Client: The target is RNA 2',3'-cyclic phosphodiesterase from an unclassified Motiliproteus.

Target sequence: MRLFTSIDLPEPMKQKIDEICWGLPRIRWLPSEQRHITLVFIGEVNPSQLSPIAKQLKMVQFPEFELNCHGIGSFRSGVLWLGVQLDQNLRNLEQAIRYQLSELKALKLGSRKFHPHITLGRMDHQNPPKLNNFLALNNNHRFTFSVTEFQLLSSQLSPKGARHYAEQTFTCL

Starting minibinder sequence: MIIEFDNYDEAEAFINKKIKEHDKTKKPAEYLLSFKEGGQTLYARLVFEKDDYYTPYFNKENL

Co-folded model of the target and the binder:
Amino acid sequence: MRLFTSIDLPEPMKQKIDEICWGLPRIRWLPSEQRHITLVFIGEVNPSQLSPIAKQLKMVQFPEFELNCHGIGSFRSGVLWLGVQLDQNLRNLEQAIRYQLSELKALKLGSRKFHPHITLGRMDHQNPPKLNNFLALNNNHRFTFSVTEFQLLSSQLSPKGARHYAEQTFTCL
Amino acid sequence: MIIEFDNYDEAEAFINKKIKEHDKTKKPAEYLLSFKEGGQTLYARLVFEKDDYYTPYFNKENL
Repeated sequence: MRLFTSIDLPEPMKQKIDEICWGLPRIRWLPSEQRHITLVFIGEVNPSQLSPIAKQLKMVQFPEFELNCHGIGSFRSGVLWLGVQLDQNLRNLEQAIRYQLSELKALKLGSRKFHPHITLGRMDHQNPPKLNNFLALNNNHRFTFSVTEFQLLSSQLSPKGARHYAEQTFTCL
Repeated sequence: MIIEFDNYDEAEAFINKKIKEHDKTKKPAEYLLSFKEGGQTLYARLVFEKDDYYTPYFNKENL
């Protein structure tokens, strides 16, 4: 069972993001329903760990806060993304999740630096498309929404690709 | 300090050169670049970490 924590996006925002996801060759655009902001990746765990993990995550307390999303970027892997401004509330939420999960001895969390982002698509990292026209057209888009909850998601690979299932939702104070 | 380029292709060539250097050294580094595209100036922050890199692009107001 592959688990991660995530912030889901408002449906109107997903629709507006879909409007910019075109005009590049050699990219697989992410389906609208799969767009999210990953908080903490947990990884492959025994299904018996689901309940203990959800119980620890219930102890995370966070205020409602606003997220600002802007700027296009890429990772070495070929992921093309929309940037998420890392404000203190978002940083605190990610750290609180990591702290609660660290209380579970069965888990070994990575120590990677938190780079919040919204995946737009996956380019061929060995032969990526030129981004200049896409950036000139789209790098000015800004999106803002209120974070009132985060989710524990599971990921399953199917013949049609990866599918995400909301195992539990955790609401702000 | 911003490293200025006349166009995307020149900035891309610099980025590709630094990627090759980082593949050998694995040392953290960061470069702030600018280039012109379609009458506007775009900015890129090329960030190298030990085993990865990433490149946010942004406009002057987000500098």

Consultant: All structures and binding effects here are computed, and it would take experiments to confirm them.

Client: How would you categorise the binder mutation Y8→N: predicted to enhance affinity, reduce it or leave it unchanged?

Consultant: Predicted to reduce it greatly. Y8, in the first helix, lies against target K130, L131 and N132 and hydrogen-bonds to the L131 backbone. With asparagine, the binder cannot be placed reliably on the target. A short amide probably supplies neither the ring's broad surface nor its hydroxyl's reach. The starting design remains the parent.

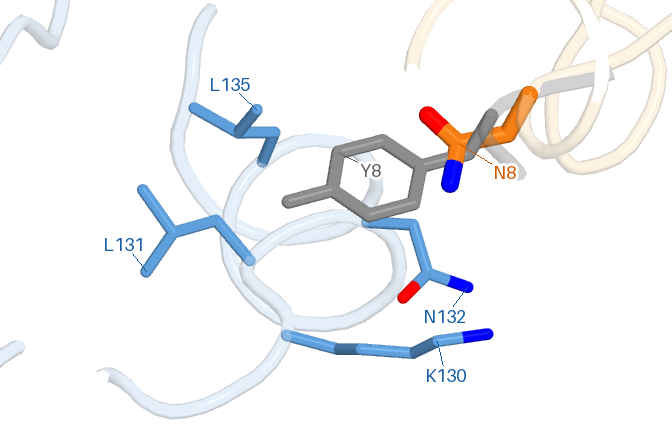
Y8→N beside target K130, L131, N132 and L135, with the old side chain gray, the new one orange and target residues blue. Here and below, any dashes link polar atoms that lie close in one sampled model; the discussion ignores those that don't recur across predictions.

Client: True or false: with L42→I, the binder is no longer expected to bind as well as the parent.

Consultant: False; it is expected to bind better. In the third strand, leucine rests on target L135, while isoleucine reaches both L135 and A136. Moving the branch closer to the backbone seems to suit this nonpolar patch of target helix. This mutant becomes the parent.

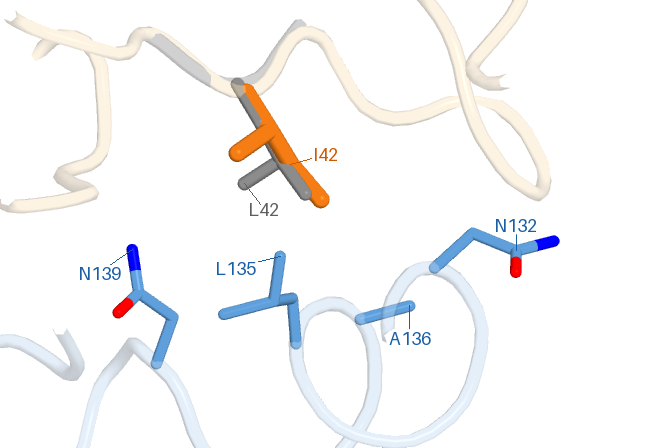
L42→I with target N132, L135, A136 and N139.

Client: True or false: the F58→M mutant is predicted to bind less tightly than the parent.

Consultant: False; predicted binding is roughly equal. Either residue at this fourth-strand position only grazes target N139, so the aromatic ring apparently has little packing to lose. The parent keeps F58.

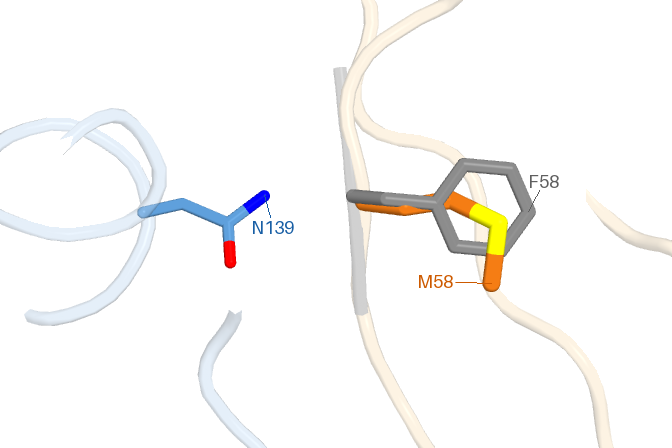
F58→M next to target N139.

Client: Where does E37→A + I42→T fall for predicted affinity: enhancing, reducing or neutral?

Consultant: Reducing, in the predictions. Both positions are in the third strand. E37 hydrogen-bonds to target N132 and sits against N132 and A136, which alanine merely brushes. Threonine gives up I42's contacts with L135 and A136 and just skims N139. Elsewhere, binder Y57 gains contact with target L131, but binder Q40 and N59 lose hydrogen bonds to the A136 backbone and N140, respectively. Poorer coverage of the target helix may be the cause, though neither mutation can be blamed alone. Both are dropped.

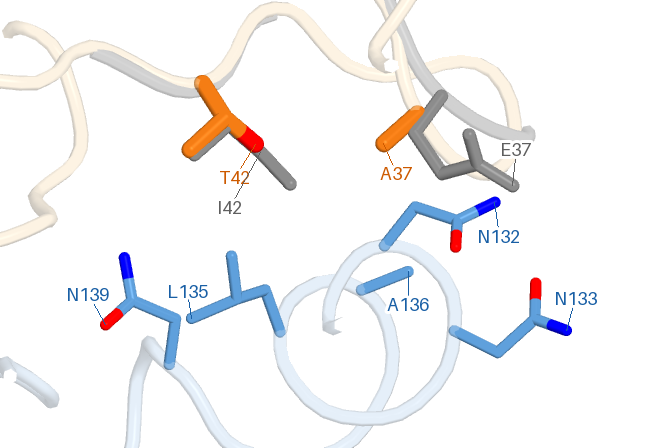
E37→A + I42→T facing target N132, N133, L135, A136 and N139.

Client: With E12→D + T55→S, is it true that modelled binding no longer matches the parent's?

Consultant: True, it is modelled to bind less well. E12, in the first helix, touches target K130 and forms a salt bridge with it; aspartate, one carbon shorter, holds no lasting contact. In the fourth strand, serine preserves T55's backbone hydrogen bond with target S74. The lost salt bridge is a plausible cause, but the two effects are not separated. The parent stands.

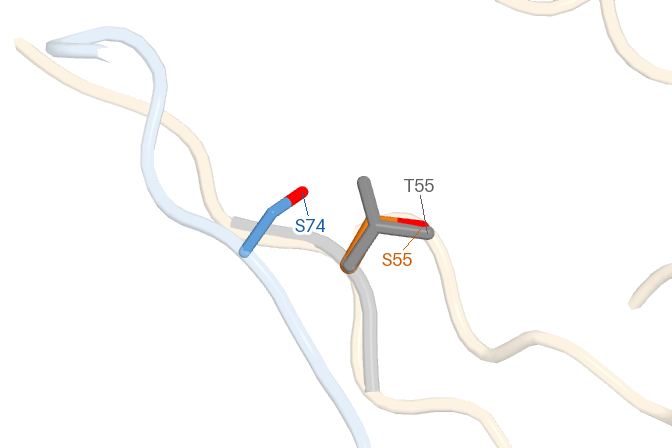
T55→S alongside target S74.

Client: True or false: the Y57→M mutant has weaker computed binding than the parent.

Consultant: False; computed binding is about the same. Y57, in the fourth strand, pairs its backbone with target I72 and nestles against I72, G73 and L135. Methionine retains the pairing and the L135 contact, while binder N62 picks up target H70. A long nonpolar side chain seems an adequate substitute, but Y57 stays.

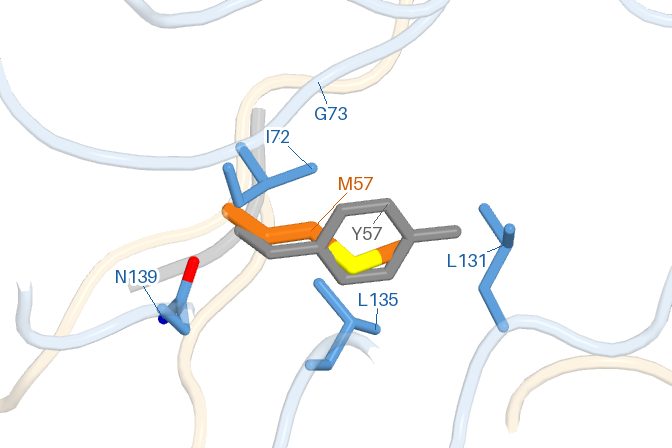
Y57→M among target I72, G73, L131, L135 and N139.

Client: Is Y54→T predicted to be affinity-enhancing, affinity-reducing or affinity-neutral?

Consultant: Affinity-reducing, by prediction. This fourth-strand tyrosine lies against target F75 and H115, whereas threonine reaches only F75. It probably takes a large side chain to span the two target rings. Y54 is retained.

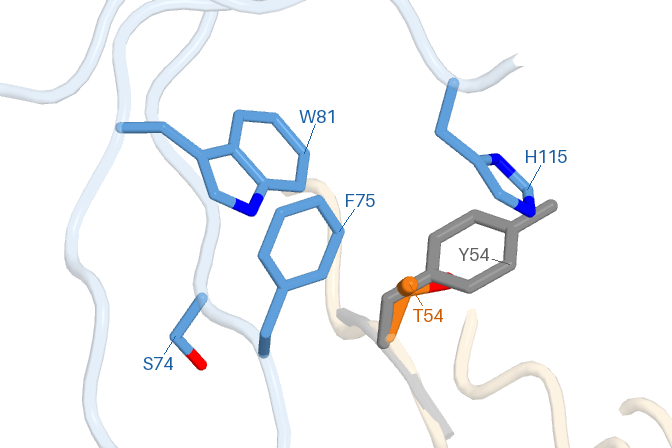
Y54→T with target S74, F75, W81 and H115.

Client: True or false: with D23→E, predicted binding falls short of the parent's.

Consultant: False; it is predicted to bind about as well. D23, in the first helix, forms a salt bridge with target R76, while glutamate finds no stable partner. However, the backbone of binder D51 gains a hydrogen bond to R76, which may offset the loss. The parent keeps D23.

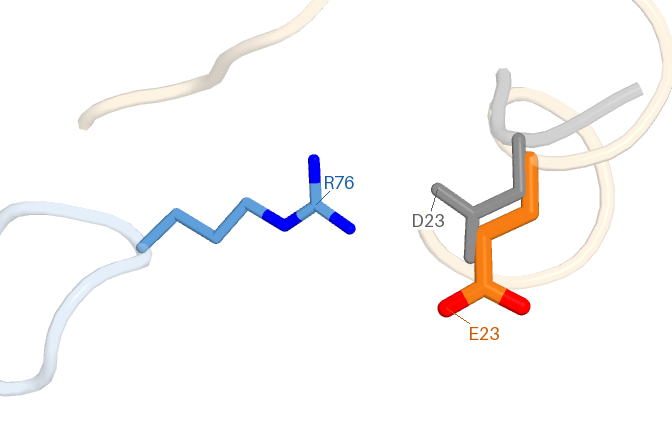
D23→E near target R76.

Client: Is it true that the E49→Q mutant is expected to bind less tightly?

Consultant: No; expected binding is roughly level with the parent's. E49, in the third strand, hydrogen-bonds to target H115, and glutamine is left with only a glancing touch on K113. Neither that bond nor the negative charge appears essential. E49 stays.

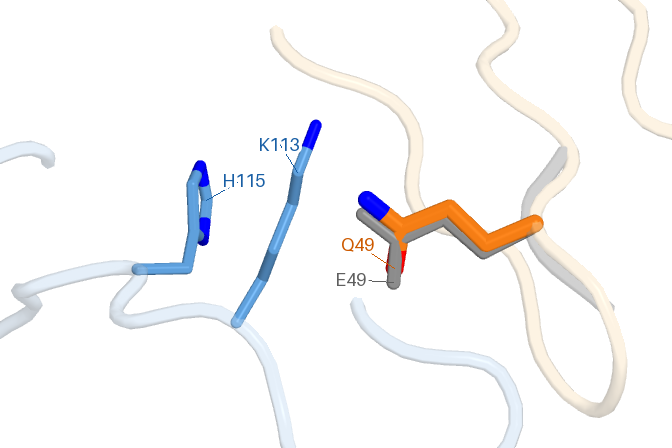
E49→Q beside target K113 and H115.

Client: How would you classify the computed effect of E37→Q + Y57→A on affinity?

Consultant: It lowers computed affinity. Glutamine keeps E37's contacts with target N132 and A136 and adds a hydrogen bond to N133. Alanine keeps Y57's backbone pairing and L135 contact but loses its packing against I72 and G73. Binder T55 also gains a hydrogen bond to target S74, and binder N62 meets H70. Alanine may leave space that tyrosine or methionine fills, or the lost charge at 37 may matter; this pair cannot tell us which. Neither is carried forward.

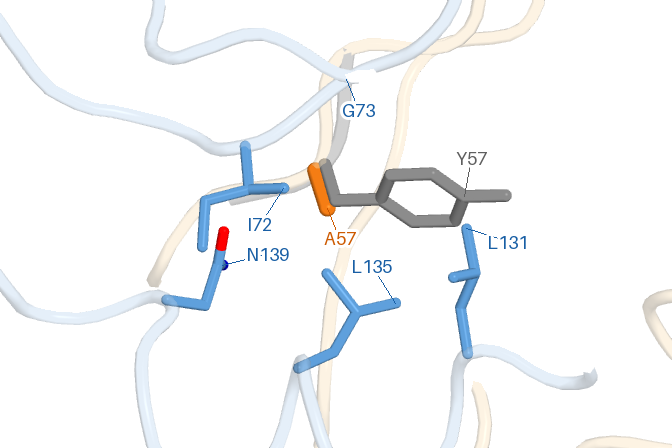
Y57→A among target I72, G73, L131, L135 and N139.

Client: True or false: with E37→D, the binder is no longer predicted to hold the target as well as the parent does.

Consultant: True, it is predicted to bind less well. Aspartate still touches and hydrogen-bonds to target N132, but no longer reaches A136. Since the charge is unchanged, glutamate's extra length is the likely advantage. E37 remains.

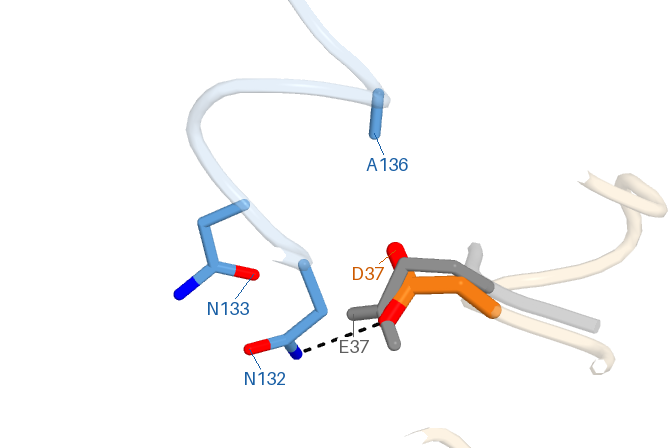
E37→D facing target N132, N133 and A136.

Client: True or false: the E37→K + E49→F mutant is modelled to bind less tightly than the parent.

Consultant: True, modelled binding is far weaker. The parent's glutamates hydrogen-bond to target N132 and H115, respectively, but the mutant has no dependable bound arrangement from which to read new contacts. Reversing one charge, replacing the other with a bulky ring, or both could be responsible. The parent is unchanged.

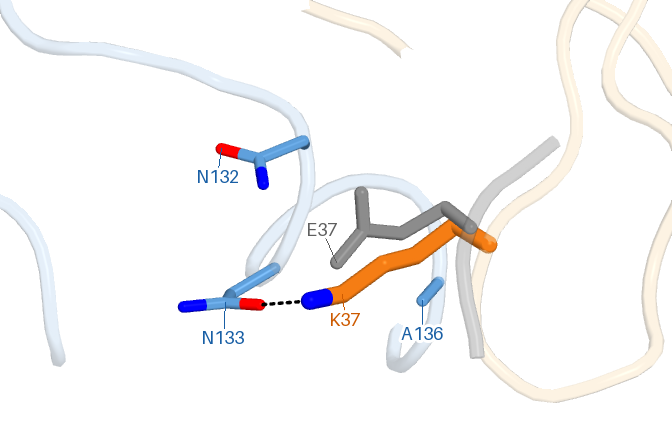
E37→K with target N132, N133 and A136.

Client: Which category fits the prediction for N59→V: higher, lower or unchanged affinity?

Consultant: Much lower predicted affinity. N59, in the loop after the fourth strand, hydrogen-bonds to target N140. Valine makes no persistent contact, and binder P56 also loses touch with target W81. The missing bond alone need not explain so large a drop; valine's branch near the backbone may disturb the loop and adjoining strand. The mutation is dropped.

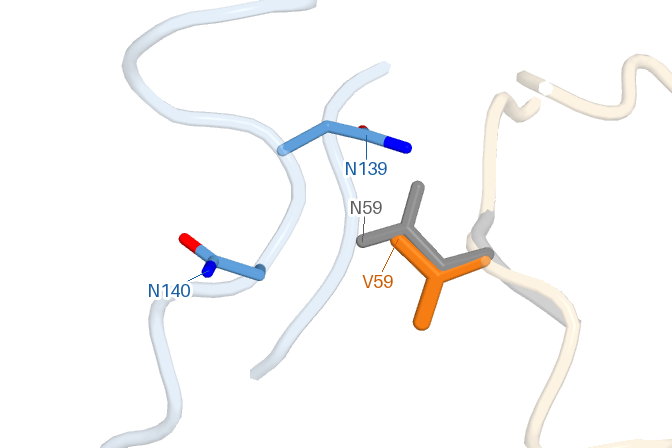
N59→V near target N139 and N140.

Client: True or false: with K50→D + N59→A, expected binding is no longer as good as the parent's.

Consultant: False; it is expected to bind better. Neither lysine nor aspartate at loop position 50 engages the target consistently, and alanine trades N59's hydrogen bond for faint contact with target N139 and N140. These contacts do not explain the gain, and neither mutation can claim it alone. The bond to N140 is evidently dispensable in this combination, which becomes the parent, with I42 retained.

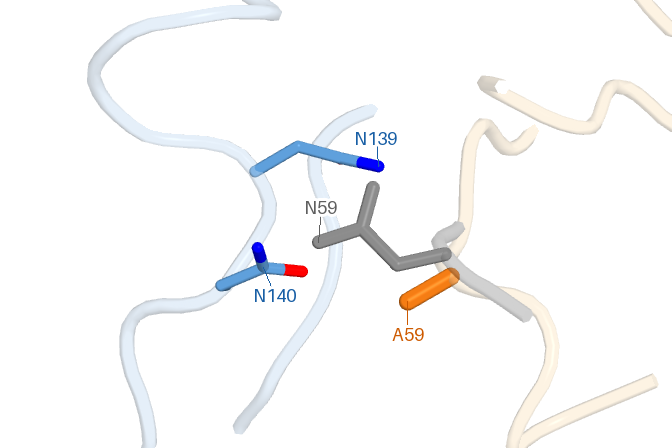
N59→A beside target N139 and N140.

Client: Is the T55→V mutant predicted to bind less tightly than this new parent?

Consultant: No; predicted binding is much the same. Both residues make the backbone hydrogen bond with target S74. Strand pairing uses main-chain atoms, which probably explains why threonine's hydroxyl can go. T55 stays.

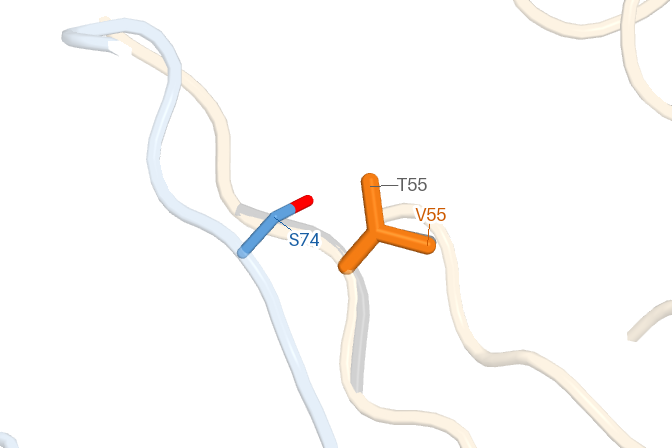
T55→V alongside target S74.

Client: Categorise P56→F by modelled affinity: enhancing, reducing or neutral?

Consultant: It enhances modelled affinity. Proline, in the fourth strand, touches only target W81. Phenylalanine spreads across H70, G71, I72 and W81, and binder Y54 now reaches W81 too. The ring probably covers a surface that proline leaves open, and removing proline may also favor regular strand geometry. This mutant becomes the parent.

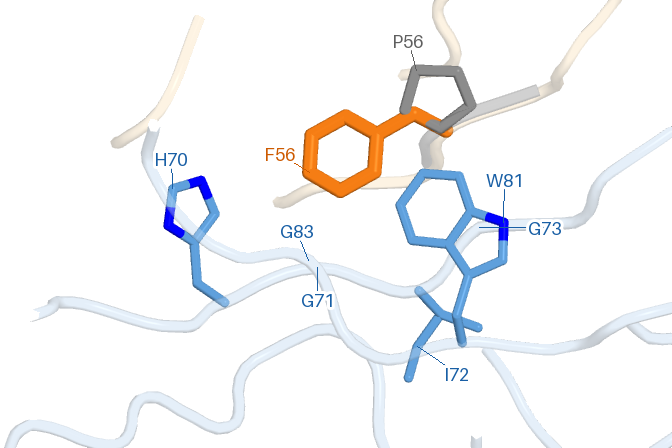
P56→F with target H70, G71, I72, G73, W81 and G83.

Client: True or false: with F56→Y, computed binding drops below the parent's.

Consultant: False; it is computed to bind about as well. Tyrosine adds hydrogen bonds to the backbone and side chain of target H70 and still lies against H70, G71 and W81, but loses I72. The polar gains may merely balance the lost packing and the cost of shedding water. F56 is kept.

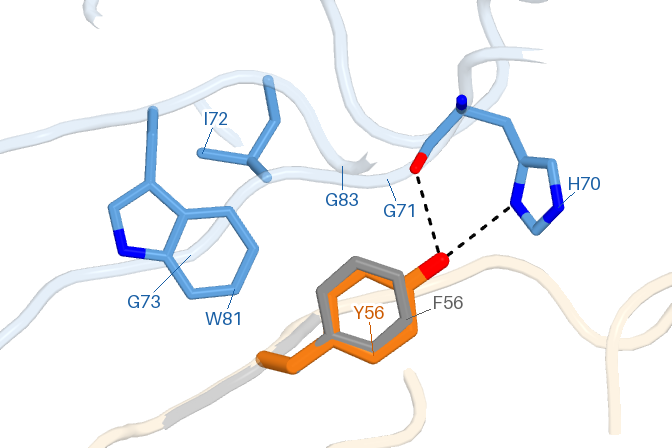
F56→Y with target H70, G71, I72, G73, W81 and G83.

Client: True or false: the N62→Q mutant is expected to bind more weakly than the parent.

Consultant: False; expected binding is roughly equal. Loop residue N62 leans on target H70 and hydrogen-bonds to R142. Glutamine touches both and moves the hydrogen bond to H70, apparently an even exchange. The parent retains N62.

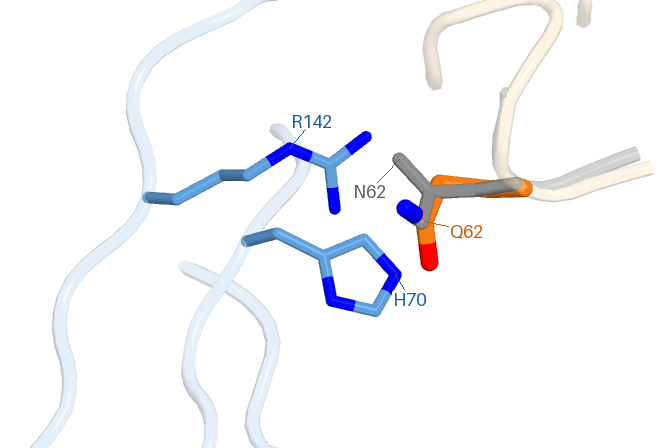
N62→Q near target H70 and R142.

Client: Does D50→W count as enhancing, reducing or neutral for predicted affinity?

Consultant: Neutral, in the predictions. In this parent, the loop aspartate only brushes target K113, and tryptophan settles on nothing in the target. A large ring presumably adds little without a surface to cover. D50 stays.

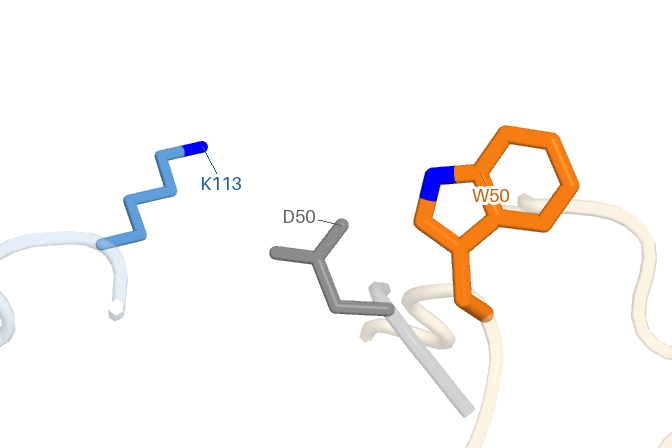
D50→W near target K113.

Client: Which design comes out best overall?

Consultant: The one carrying L42→I + K50→D + P56→F + N59→A. It is predicted to bind far better than the starting design, and its interface is modelled with confidence.

Final sequence: MIIEFDNYDEAEAFINKKIKEHDKTKKPAEYLLSFKEGGQTIYARLVFEDDDYYTFYFAKENL

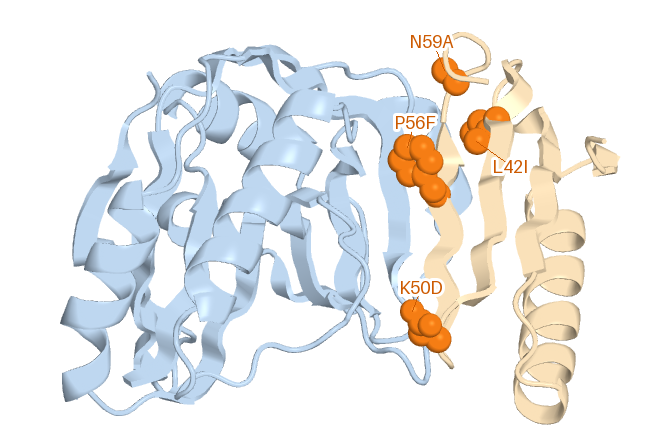
The whole final complex, with the target pale blue, the binder pale orange and side chains that differ from the start as orange spheres.

Client: What does this target want from a binder?

Consultant: The predictions favor a strand that pairs with the target's own, joining the backbones of binder Y53, T55 and Y57 to target R76, S74 and I72. Along it, they favor large side chains: tyrosine at 54 against target F75, W81 and H115, phenylalanine or tyrosine at 56 over H70, G71 and W81, and tyrosine or methionine at 57 against L135.

Around the target's helix, they favor binder Y8 against K130, L131 and N132, a full-length glutamate at 37 beside N132, and isoleucine at 42 on L135. Binder D9 and E12 form salt bridges with target K130, though neither is examined alone. Alanine at 59 is favored together with aspartate at 50.

Binder positions 23, 49, 50, 55, 58 and 62 tolerate the single substitutions tried, without benefit. The predictions argue against small polar replacements for the rings at 8 and 54, a shorter acid at 37, valine at 59, and lysine at 37 combined with phenylalanine at 49. Overall, they favor broader packing on the target's strand and helix over simply adding hydrogen bonds.